Mutating an antibody Fv against a HigA antitoxin

Our target was a HigA family addiction module antitoxin from Gammaproteobacteria: MSVTDAAKSLGVTRTALSRILNGSTGISADMALRLEAALDTSAEMWTSMQSQYELWCASQQDRPEIKPILVHL

The starting Fv, numbered sequentially along each chain, was: VH: QVQLVQSGAEVKKPGASVKVSCKASGYTFTDIYIHWVRQAPGQGLEWMGTIDPYSGNTNYAQKFQGRVSMTRDTSTSTVYMELSSLRYEDTAVYYCARPYSPLYRALGLFGGGEFHYWGQGTLVTVSS VL: QSVLTQPASVSGSPGQSITISCTGTSSDIGDDNLVSWYQQHPGKAPKLMIYEDSKRPSGVSSRFSGSKSGNTASLTISGLQAEDEADYYCFSVTDDDEPVFGGGTKLTVL

Predicted structure:
């Protein structure tokens, strides 16, 4: 599927969708509901994808060494 | 550090094939599309196609349909571009490149993004 | 495949500002097309300088700026330096989802 075809199905401009895919703009609840209707996916999947992208971006950055906290099993 | 490291220069005869490799490191290889772009001597840049390293699905520029094959090996984090039936005008530097964002591949959408990371280029010379 | 139109060459003196234009049709470089700019020194891979019309990647000097109006995008380099001497390519993805580059502009710093 192309970005152009997806944008038409979602009722948005190609540039609006491209900015979301680049990570330059977040996925609104309205957009998540449009994506659910167009792609037979859950709106929660799309908002989760935004969170996964943010985690991916953060994982590319250095951190101090973090020691585990003792965990009850 | 994201790196794309390509195989060395090649000299081929007309009618032969060439296979250029691009080894990725510094990120999860299967998360992000890889593109191929070439540049003939003294000329501009020309997009050849895109590969999804997760599925192996490809999207080729119409000019190269039937002559180009892009593949990957996930165990070595390497993509390959093979160009067959070589002509003199295929003499060029061949680059692999990738966008920043994993979202194009995650959603299976071709036809977007810009190239944030590039390989060093591979010179392919076609001469008799 | 479409080619975006750029001047073949531009020149400027150190410390000056210069602008490189990039023009296409409304389907190649219009309201629905985001523009990027690449710098390429001889023998080197291209480097992304501007994306989404006006954004700079991390590590790109603020001397580089981009804009778009109508079907024309512009790359402006202020405080011109000798190391800015390179080829510059605009880039867009068309309404048919085809990546397309401009023909390139050679910048000479005199």
């Amino acid at each position: 599927m192309s970005v152009t075809d997806a944008a038409k199905s979602l009722g948005v401009t190609r540039t609006a969708l491209s900015r979301i895919l680049n990570g330059s703009t977040g996925i609104s609840a309205d957009m998540a509901l449009r994506l659910e209707a167009a792609l037979d996916t859950s709106a929660e999947m799309w908002t989760s994808m935004q969170s996964q992208y943010e985690l991916w971006c953060a994982s590319q950055q250095d951190r101090p060494e973090i020691k585990p906290i003792l965990v009850h099993l | 550090q994201v790196q794309l490291v390509q195989s060395g220069a090649e000299v081929k005869k007309p009618g032969a094939s060439v296979k250029v490799s691009c080894k990725a490191s510094g990120y999860t290889f299967t998360d992000i599309y890889i593109h191929w772009v070439r540049q003939a001597p003294g000329q501009g840049l020309e997009w050849m196609g895109t590969i999804d390293p997760y599925s192996g699905n490809t999207n080729y520029a119409q000019k190269f349909q039937g002559r180009v094959s892009m593949t990957r090996d996930t165990s070595t984090s390497t993509v390959y571009m093979e160009l067959s039936s070589l002509r003199y005008e295929d003499t060029a530097v061949y680059y692999c490149a990738r966008p920043y964002s994993p979202l194009y591949r995650a959603l299976g959408l071709f036809g977007g993004g810009e190239f944030h990371y590039w390989g060093q280029g591979t010179l392919v010379t076609v001469s008799s | 495949q479409s080619v975006l139109t750029q001047p073949a060459s531009v020149s400027g003196s150190p410390g000056q500002s210069i602008t490189i234009s990039c023009t296409g049709t409304s389907s190649d470089i219009g309201d629905d097309n985001l523009v990027s700019w690449y710098q390429q020194h001889p023998g080197k891979a291209p480097k992304l300088m501007i994306y989404e019309d006006s954004k700079r990647p991390s590590g790109v000097s603020s001397r580089f700026s981009g804009s778009k109006s109508g079907n024309t995008a512009s790359l402006t380099i202020s405080g011109l330096q000798a190391e800015d001497e390179a080829d510059y390519y605009c880039f867009s993805v068309t309404d048919d989802d085809e990546p397309v580059f401009g023909g390139g502009t050679k910048l000479t710093v005199l």

Every structure and outcome here came from computer prediction, and none from an assay.

We began with heavy-chain Gly111Ser, in CDR-H3. With it installed, the Fv was predicted to be an inferior binder. The glycine backbone had hydrogen-bonded to target Arg14, whereas the mutant had no reliable pose. Perhaps the loop needed glycine's flexibility or small size. The starting design remained our template.

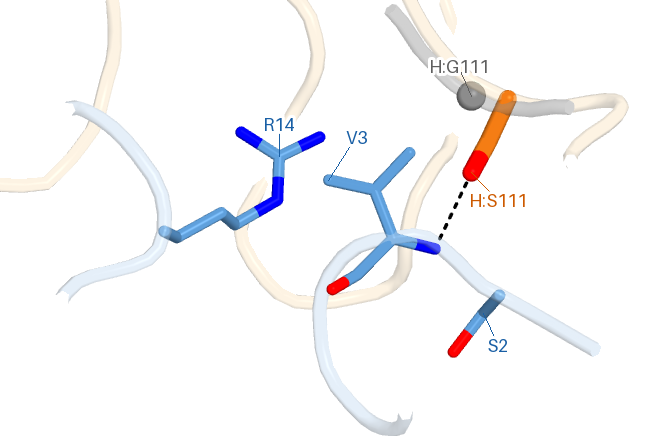
Heavy-chain Gly111Ser with target Ser2, Val3 and Arg14; close-ups show old side chains in gray, new ones in orange and target residues in blue. In every panel, a dashed line is a polar contact in that particular model; the description keeps to bonds found in a majority of the models.

Next came light-chain Leu34Gln and Val93Glu, which together weakened predicted affinity. Leu34, in CDR-L1, had rested against target Thr15 and Arg19, and Val93, in CDR-L3, against target Arg14. The mutant could not be placed with confidence. Both mutations made a nonpolar contact polar, and either could have been responsible.

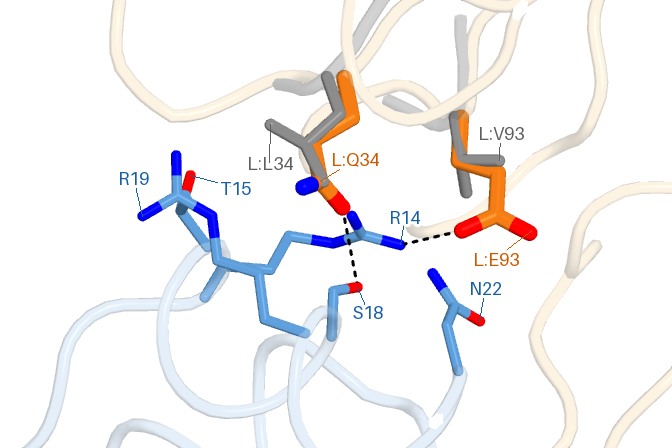
Light-chain Leu34Gln and Val93Glu with target Arg14, Thr15, Ser18, Arg19 and Asn22.

The mutant combining heavy-chain Ser101Val with light-chain Asp95Arg was modelled to bind far worse. Ser101 had hydrogen-bonded to the backbone of target Leu21 and touched Asn22, while the Asp95 backbone had bonded to target Thr4. No dependable pose emerged. Valine lacks serine's hydroxyl, and arginine brought positive charge near target Arg14, so both were plausible culprits.

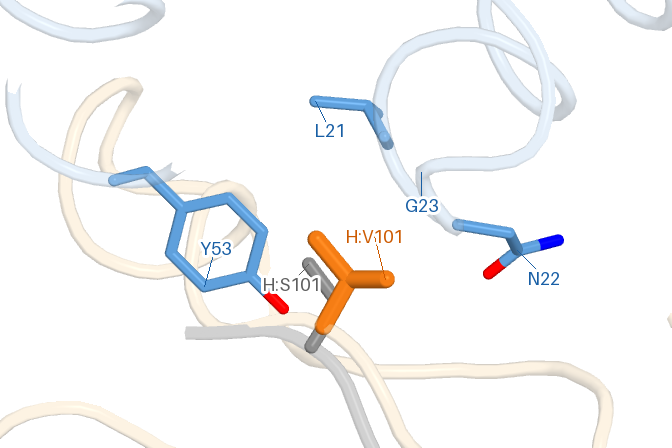
Heavy-chain Ser101Val with target Leu21, Asn22, Gly23 and Tyr53.

Heavy-chain Tyr100His and Leu107Met left the Fv a stronger binder in the prediction. Tyr100 had only grazed target Tyr53 and Trp56, and His100 made no lasting contact. Leu107 had leaned on target Trp46, but Met107 also reached Leu21, Leu35 and Leu39, and heavy-chain Ala106 now met Trp46. A long, flexible side chain plausibly suited this hydrophobic pocket, though neither mutation was tested alone. This mutant became the template.

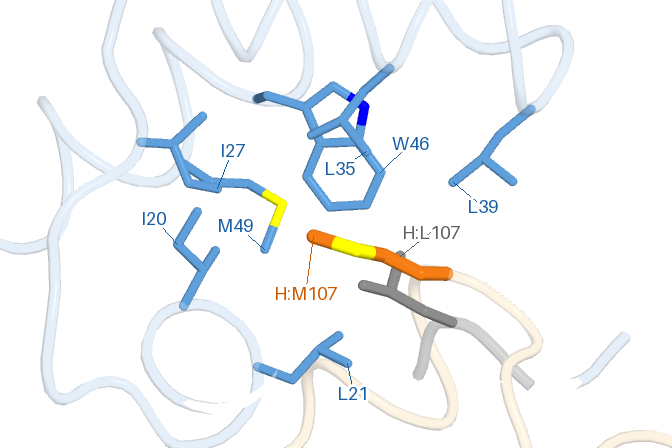
Heavy-chain Leu107Met with target Leu21, Leu35, Leu39, Trp46 and their neighbours.

Light-chain Glu52Gln, in CDR-L2, yielded an Fv expected to grip the target far less firmly than the template. Glu52 had formed a salt bridge with target Arg19 and hydrogen bonds with Asn22 and Ser24; the mutant's pose was uncertain. Glutamine keeps the shape but drops the charge, so the charge probably mattered, especially with light-chain Lys55 also sitting near Arg19.

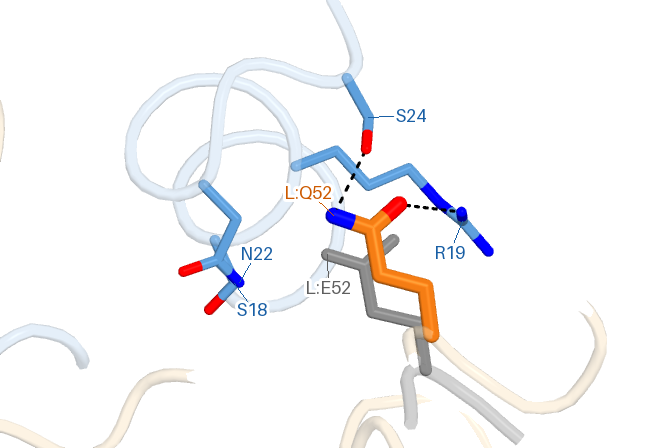
Light-chain Glu52Gln with target Ser18, Arg19, Asn22 and Ser24.

With heavy-chain Phe110Pro, the modelled Fv appeared to bind more tightly. Phe110 had made backbone hydrogen bonds with target Met1 and Val3, whereas proline simply lay against Ser2. The surroundings shifted too. The backbone bond to target Arg14 passed from heavy-chain Gly111 to light-chain Thr94, and heavy-chain Glu114 met target Asn22, while heavy-chain Tyr104 left target Val3. These trades did not clearly explain the gain, but proline may have stiffened the loop in a useful shape. We carried it forward.

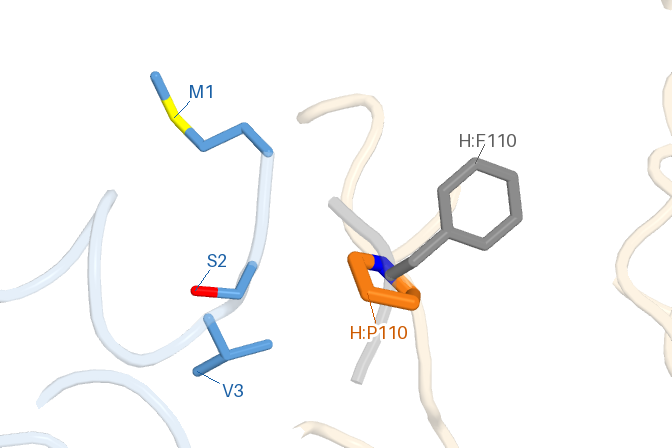
Heavy-chain Phe110Pro with target Met1, Ser2 and Val3.

With heavy-chain Leu103Phe installed, the prediction was of a far superior binder. Leucine had touched target Leu21 and Ile27. Phenylalanine kept both and extended to Gly23, Met49, Gln50 and Tyr53. Heavy-chain His100 also settled against target Tyr53 and Trp56, and heavy-chain Ser101 against Tyr53. The broad ring apparently filled a space that leucine had left partly empty, and it joined the template.

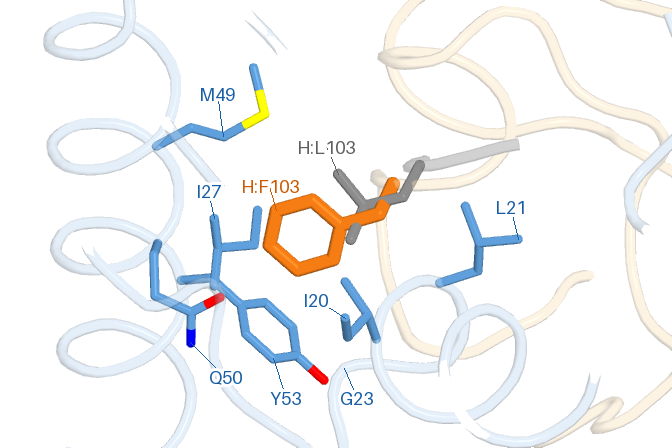
Heavy-chain Leu103Phe with target Leu21, Gly23, Ile27, Met49, Gln50 and Tyr53.

Heavy-chain His100Met with Ala106Ser sharply weakened computed affinity. Met100 kept histidine's contact with target Trp56 but lost Tyr53. Ala106 had nestled against target Trp46 and Met49, while serine found no steady partner, and light-chain Lys55 lost its hydrogen bond to target Ser24. A hydroxyl may have been unwelcome on that greasy surface, though I could not separate its effect from the change at 100.

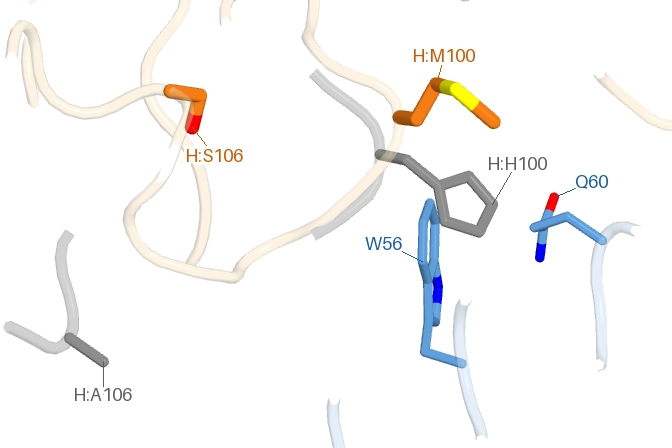
Heavy-chain His100Met and Ala106Ser with target Trp56 and Gln60, the old binder laid onto the new pose.

The heavy-chain Met107Ser mutant was predicted to bind much worse. Methionine had occupied the pocket of target Leu21, Leu35, Leu39 and Trp46, and with serine no trustworthy pose remained. A short polar side chain presumably left that pocket unfilled.

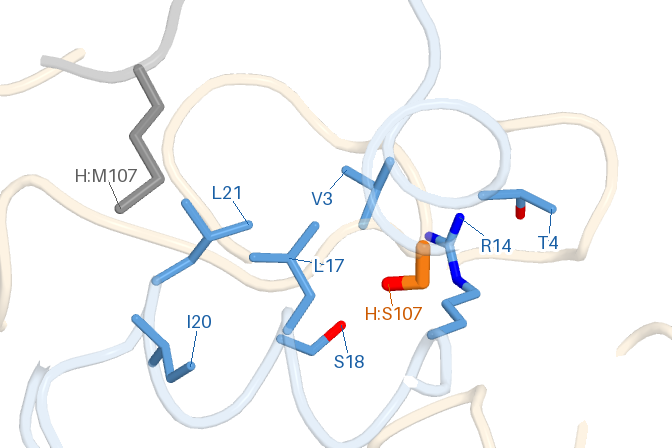
Heavy-chain Met107Ser, laid onto the earlier design's pose, with target Val3, Thr4, Arg14, Leu17, Ser18, Ile20 and Leu21.

Light-chain Leu34Asn left the Fv a weaker binder in the model. Where leucine had sat against target Thr15 and Arg19, asparagine only brushed them, along with Ser18 and Asn22. Like the earlier glutamine result, this suggested a preference for a nonpolar side chain, which can lie along the hydrocarbon stem of an arginine.

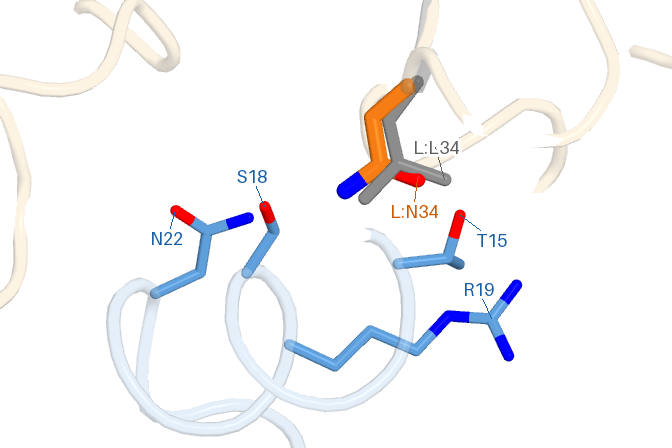
Light-chain Leu34Asn with target Thr15, Ser18, Arg19 and Asn22.

Heavy-chain Leu109Val yielded a much looser predicted grip than the template's. Leucine had contacted target Met1, Ala6 and Leu21. The shorter valine kept Met1 and Leu21 and picked up Ser2 and Val3, but lost Ala6. Nearby, light-chain Asp97 exchanged its hydrogen bond to the target Val3 backbone for bonds to Ser2 and Thr4. Reach may have mattered, although these shifts hardly accounted for so large a drop.

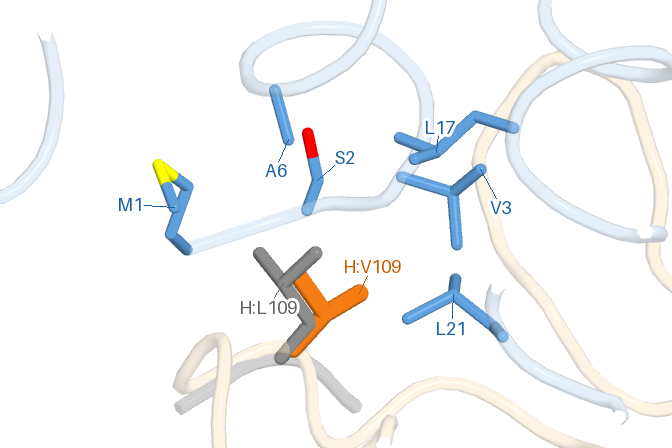
Heavy-chain Leu109Val with target Met1, Ser2, Val3, Ala6, Leu17 and Leu21.

With heavy-chain Leu109Tyr, the Fv appeared in the prediction to bind far less tightly. Tyrosine retained target Ala6 and Leu21, added Ser2 and Val3, and hydrogen-bonded to the Ser2 backbone. It lost Met1, however, and light-chain Leu34 slipped from target Arg19 to Ser18. Since both a smaller and a larger residue fared badly, I inferred that leucine's particular shape counted for more than added contacts. Leu109 stayed.

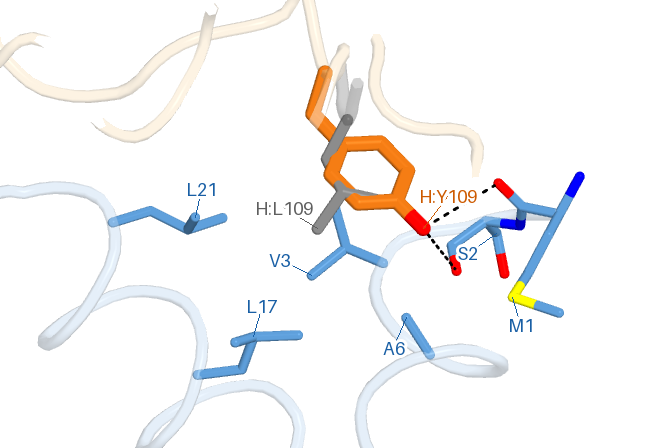
Heavy-chain Leu109Tyr with target Met1, Ser2, Val3, Ala6, Leu17 and Leu21.

With heavy-chain Ser101Ile and Tyr104Val installed, we had a far inferior binder by prediction. Ser101 had hydrogen-bonded to the target Leu21 backbone and touched Asn22 and Tyr53. Tyr104 had covered target Leu21 and Asn22 and hydrogen-bonded to the latter. The mutant had no convincing pose. Both hydroxyls were gone, which may explain the result, but as with Ser101Val, a second mutation prevented assigning blame.

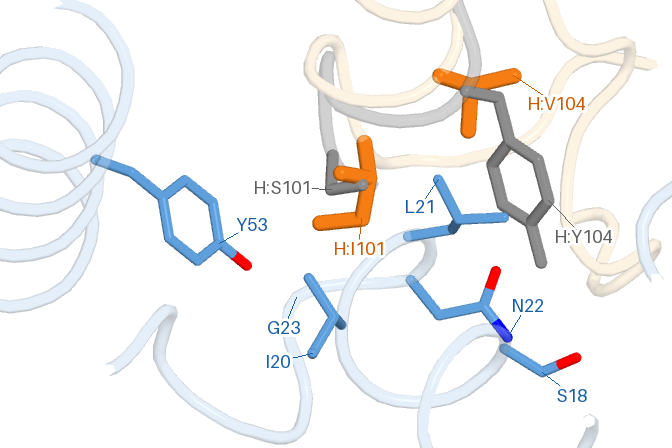
Heavy-chain Ser101Ile and Tyr104Val with target Leu21, Asn22, Tyr53 and their neighbours.

Light-chain Asp31Glu, in CDR-L1, left predicted affinity about where it was. Aspartate had scarcely reached target Thr15. Glutamate bonded to it through its own backbone, and heavy-chain Val2 gained contact with target Trp56. Keeping the charge at the edge of the interface seemed to change little, and we kept the template.

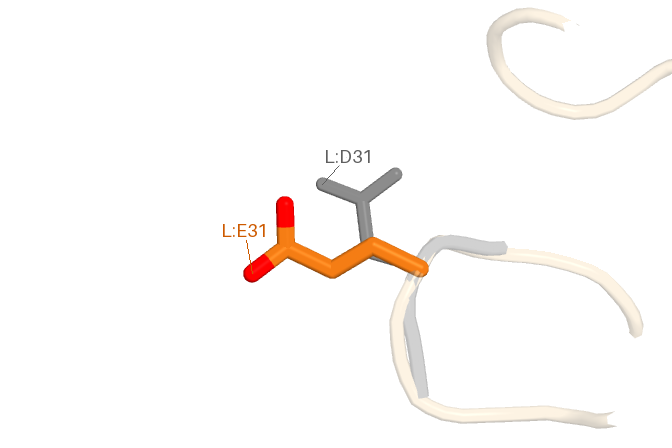
Light-chain Asp31Glu, with no target residue close enough to be drawn.

The mutant with heavy-chain His100Leu and Phe103Leu was computed to bind far worse. Leu100 had no stable contact where histidine had met target Tyr53 and Trp56. Leu103 fell back to target Leu21 and Ile27, and heavy-chain Glu114 came away from target Asn22. Undoing the earlier gain at 103 probably explained much of this, leaving the cost of Leu100 unknown.

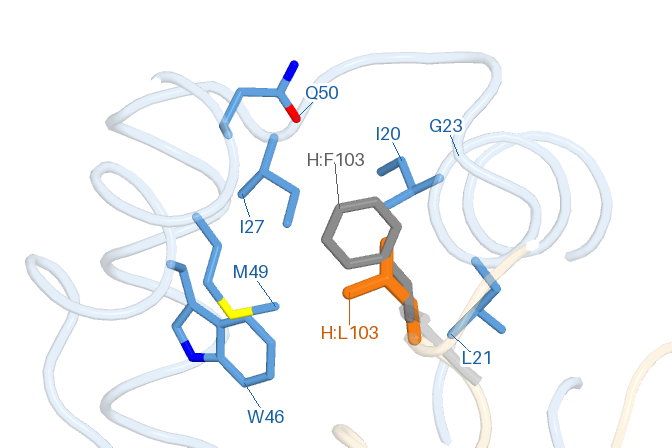
Heavy-chain Phe103Leu with target Leu21, Gly23, Ile27, Trp46, Met49 and Gln50.

Light-chain Val93Asn and Asp95Val left the Fv about an equally good binder in the prediction. Position 93 only skimmed target Arg14, before and after. Asp95 had made glancing contact with target Thr4 and Arg14; Val95 made a backbone hydrogen bond to Thr4, while light-chain Asp32 lost contact with Arg14. These side chains seemed peripheral in this template, which we retained.

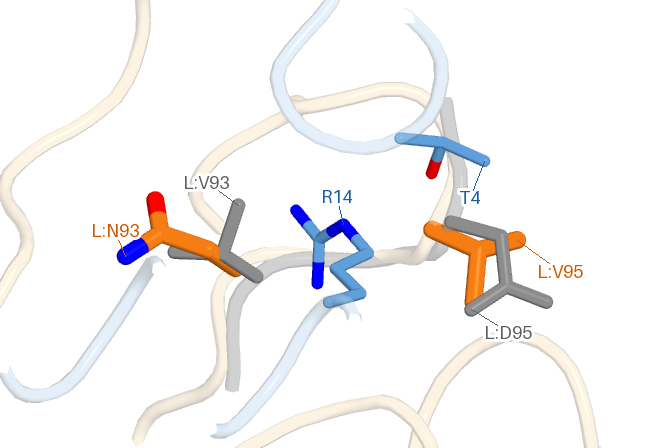
Light-chain Asp95Val and Val93Asn with target Thr4 and Arg14.

The best design overall carried heavy-chain Tyr100His, Leu103Phe, Leu107Met and Phe110Pro, all in CDR-H3. It had a confidently modelled interface and was predicted to bind far better than the start. Its sequence was: VH: QVQLVQSGAEVKKPGASVKVSCKASGYTFTDIYIHWVRQAPGQGLEWMGTIDPYSGNTNYAQKFQGRVSMTRDTSTSTVYMELSSLRYEDTAVYYCARPHSPFYRAMGLPGGGEFHYWGQGTLVTVSS VL: QSVLTQPASVSGSPGQSITISCTGTSSDIGDDNLVSWYQQHPGKAPKLMIYEDSKRPSGVSSRFSGSKSGNTASLTISGLQAEDEADYYCFSVTDDDEPVFGGGTKLTVL

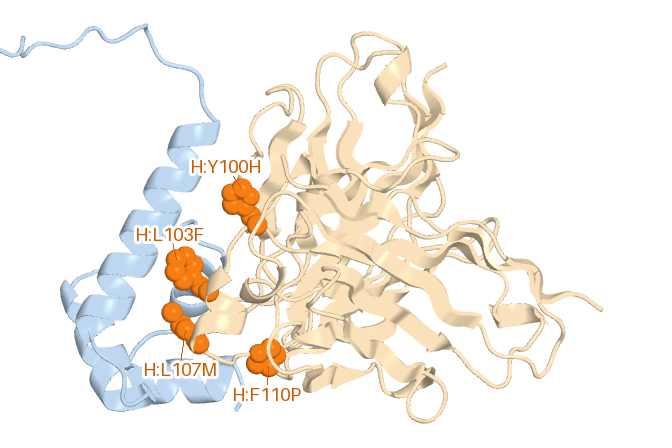
The final complex, with the target pale blue, the binder pale orange and side chains that differ from the start as orange spheres.

So what did this target want? The predictions favored a close hydrophobic fit from the heavy chain: an aromatic ring at 103 spanning target Leu21, Ile27, Met49 and Tyr53, a long nonpolar side chain at 107 beside Leu35, Leu39 and Trp46, leucine at 109, and proline at 110. Heavy-chain His100, Ser101, Tyr104 and Ala106 also looked worth keeping, the first for the target's aromatic rings, the next two for hydrogen bonds and the last for a small nonpolar contact, though that evidence came only from paired mutations.

On the light chain, the predictions favored a negative charge at 52 and a nonpolar residue at 34, both facing target Arg19. Light-chain Asp97 formed a salt bridge with target Arg14 but was never tested, while light-chain 31, 93 and 95 tolerated some changes without gain. The moves to avoid were neutralizing light-chain Glu52, making light-chain 34 polar, putting serine at heavy-chain 107 or 111, and making heavy-chain 109 smaller or larger.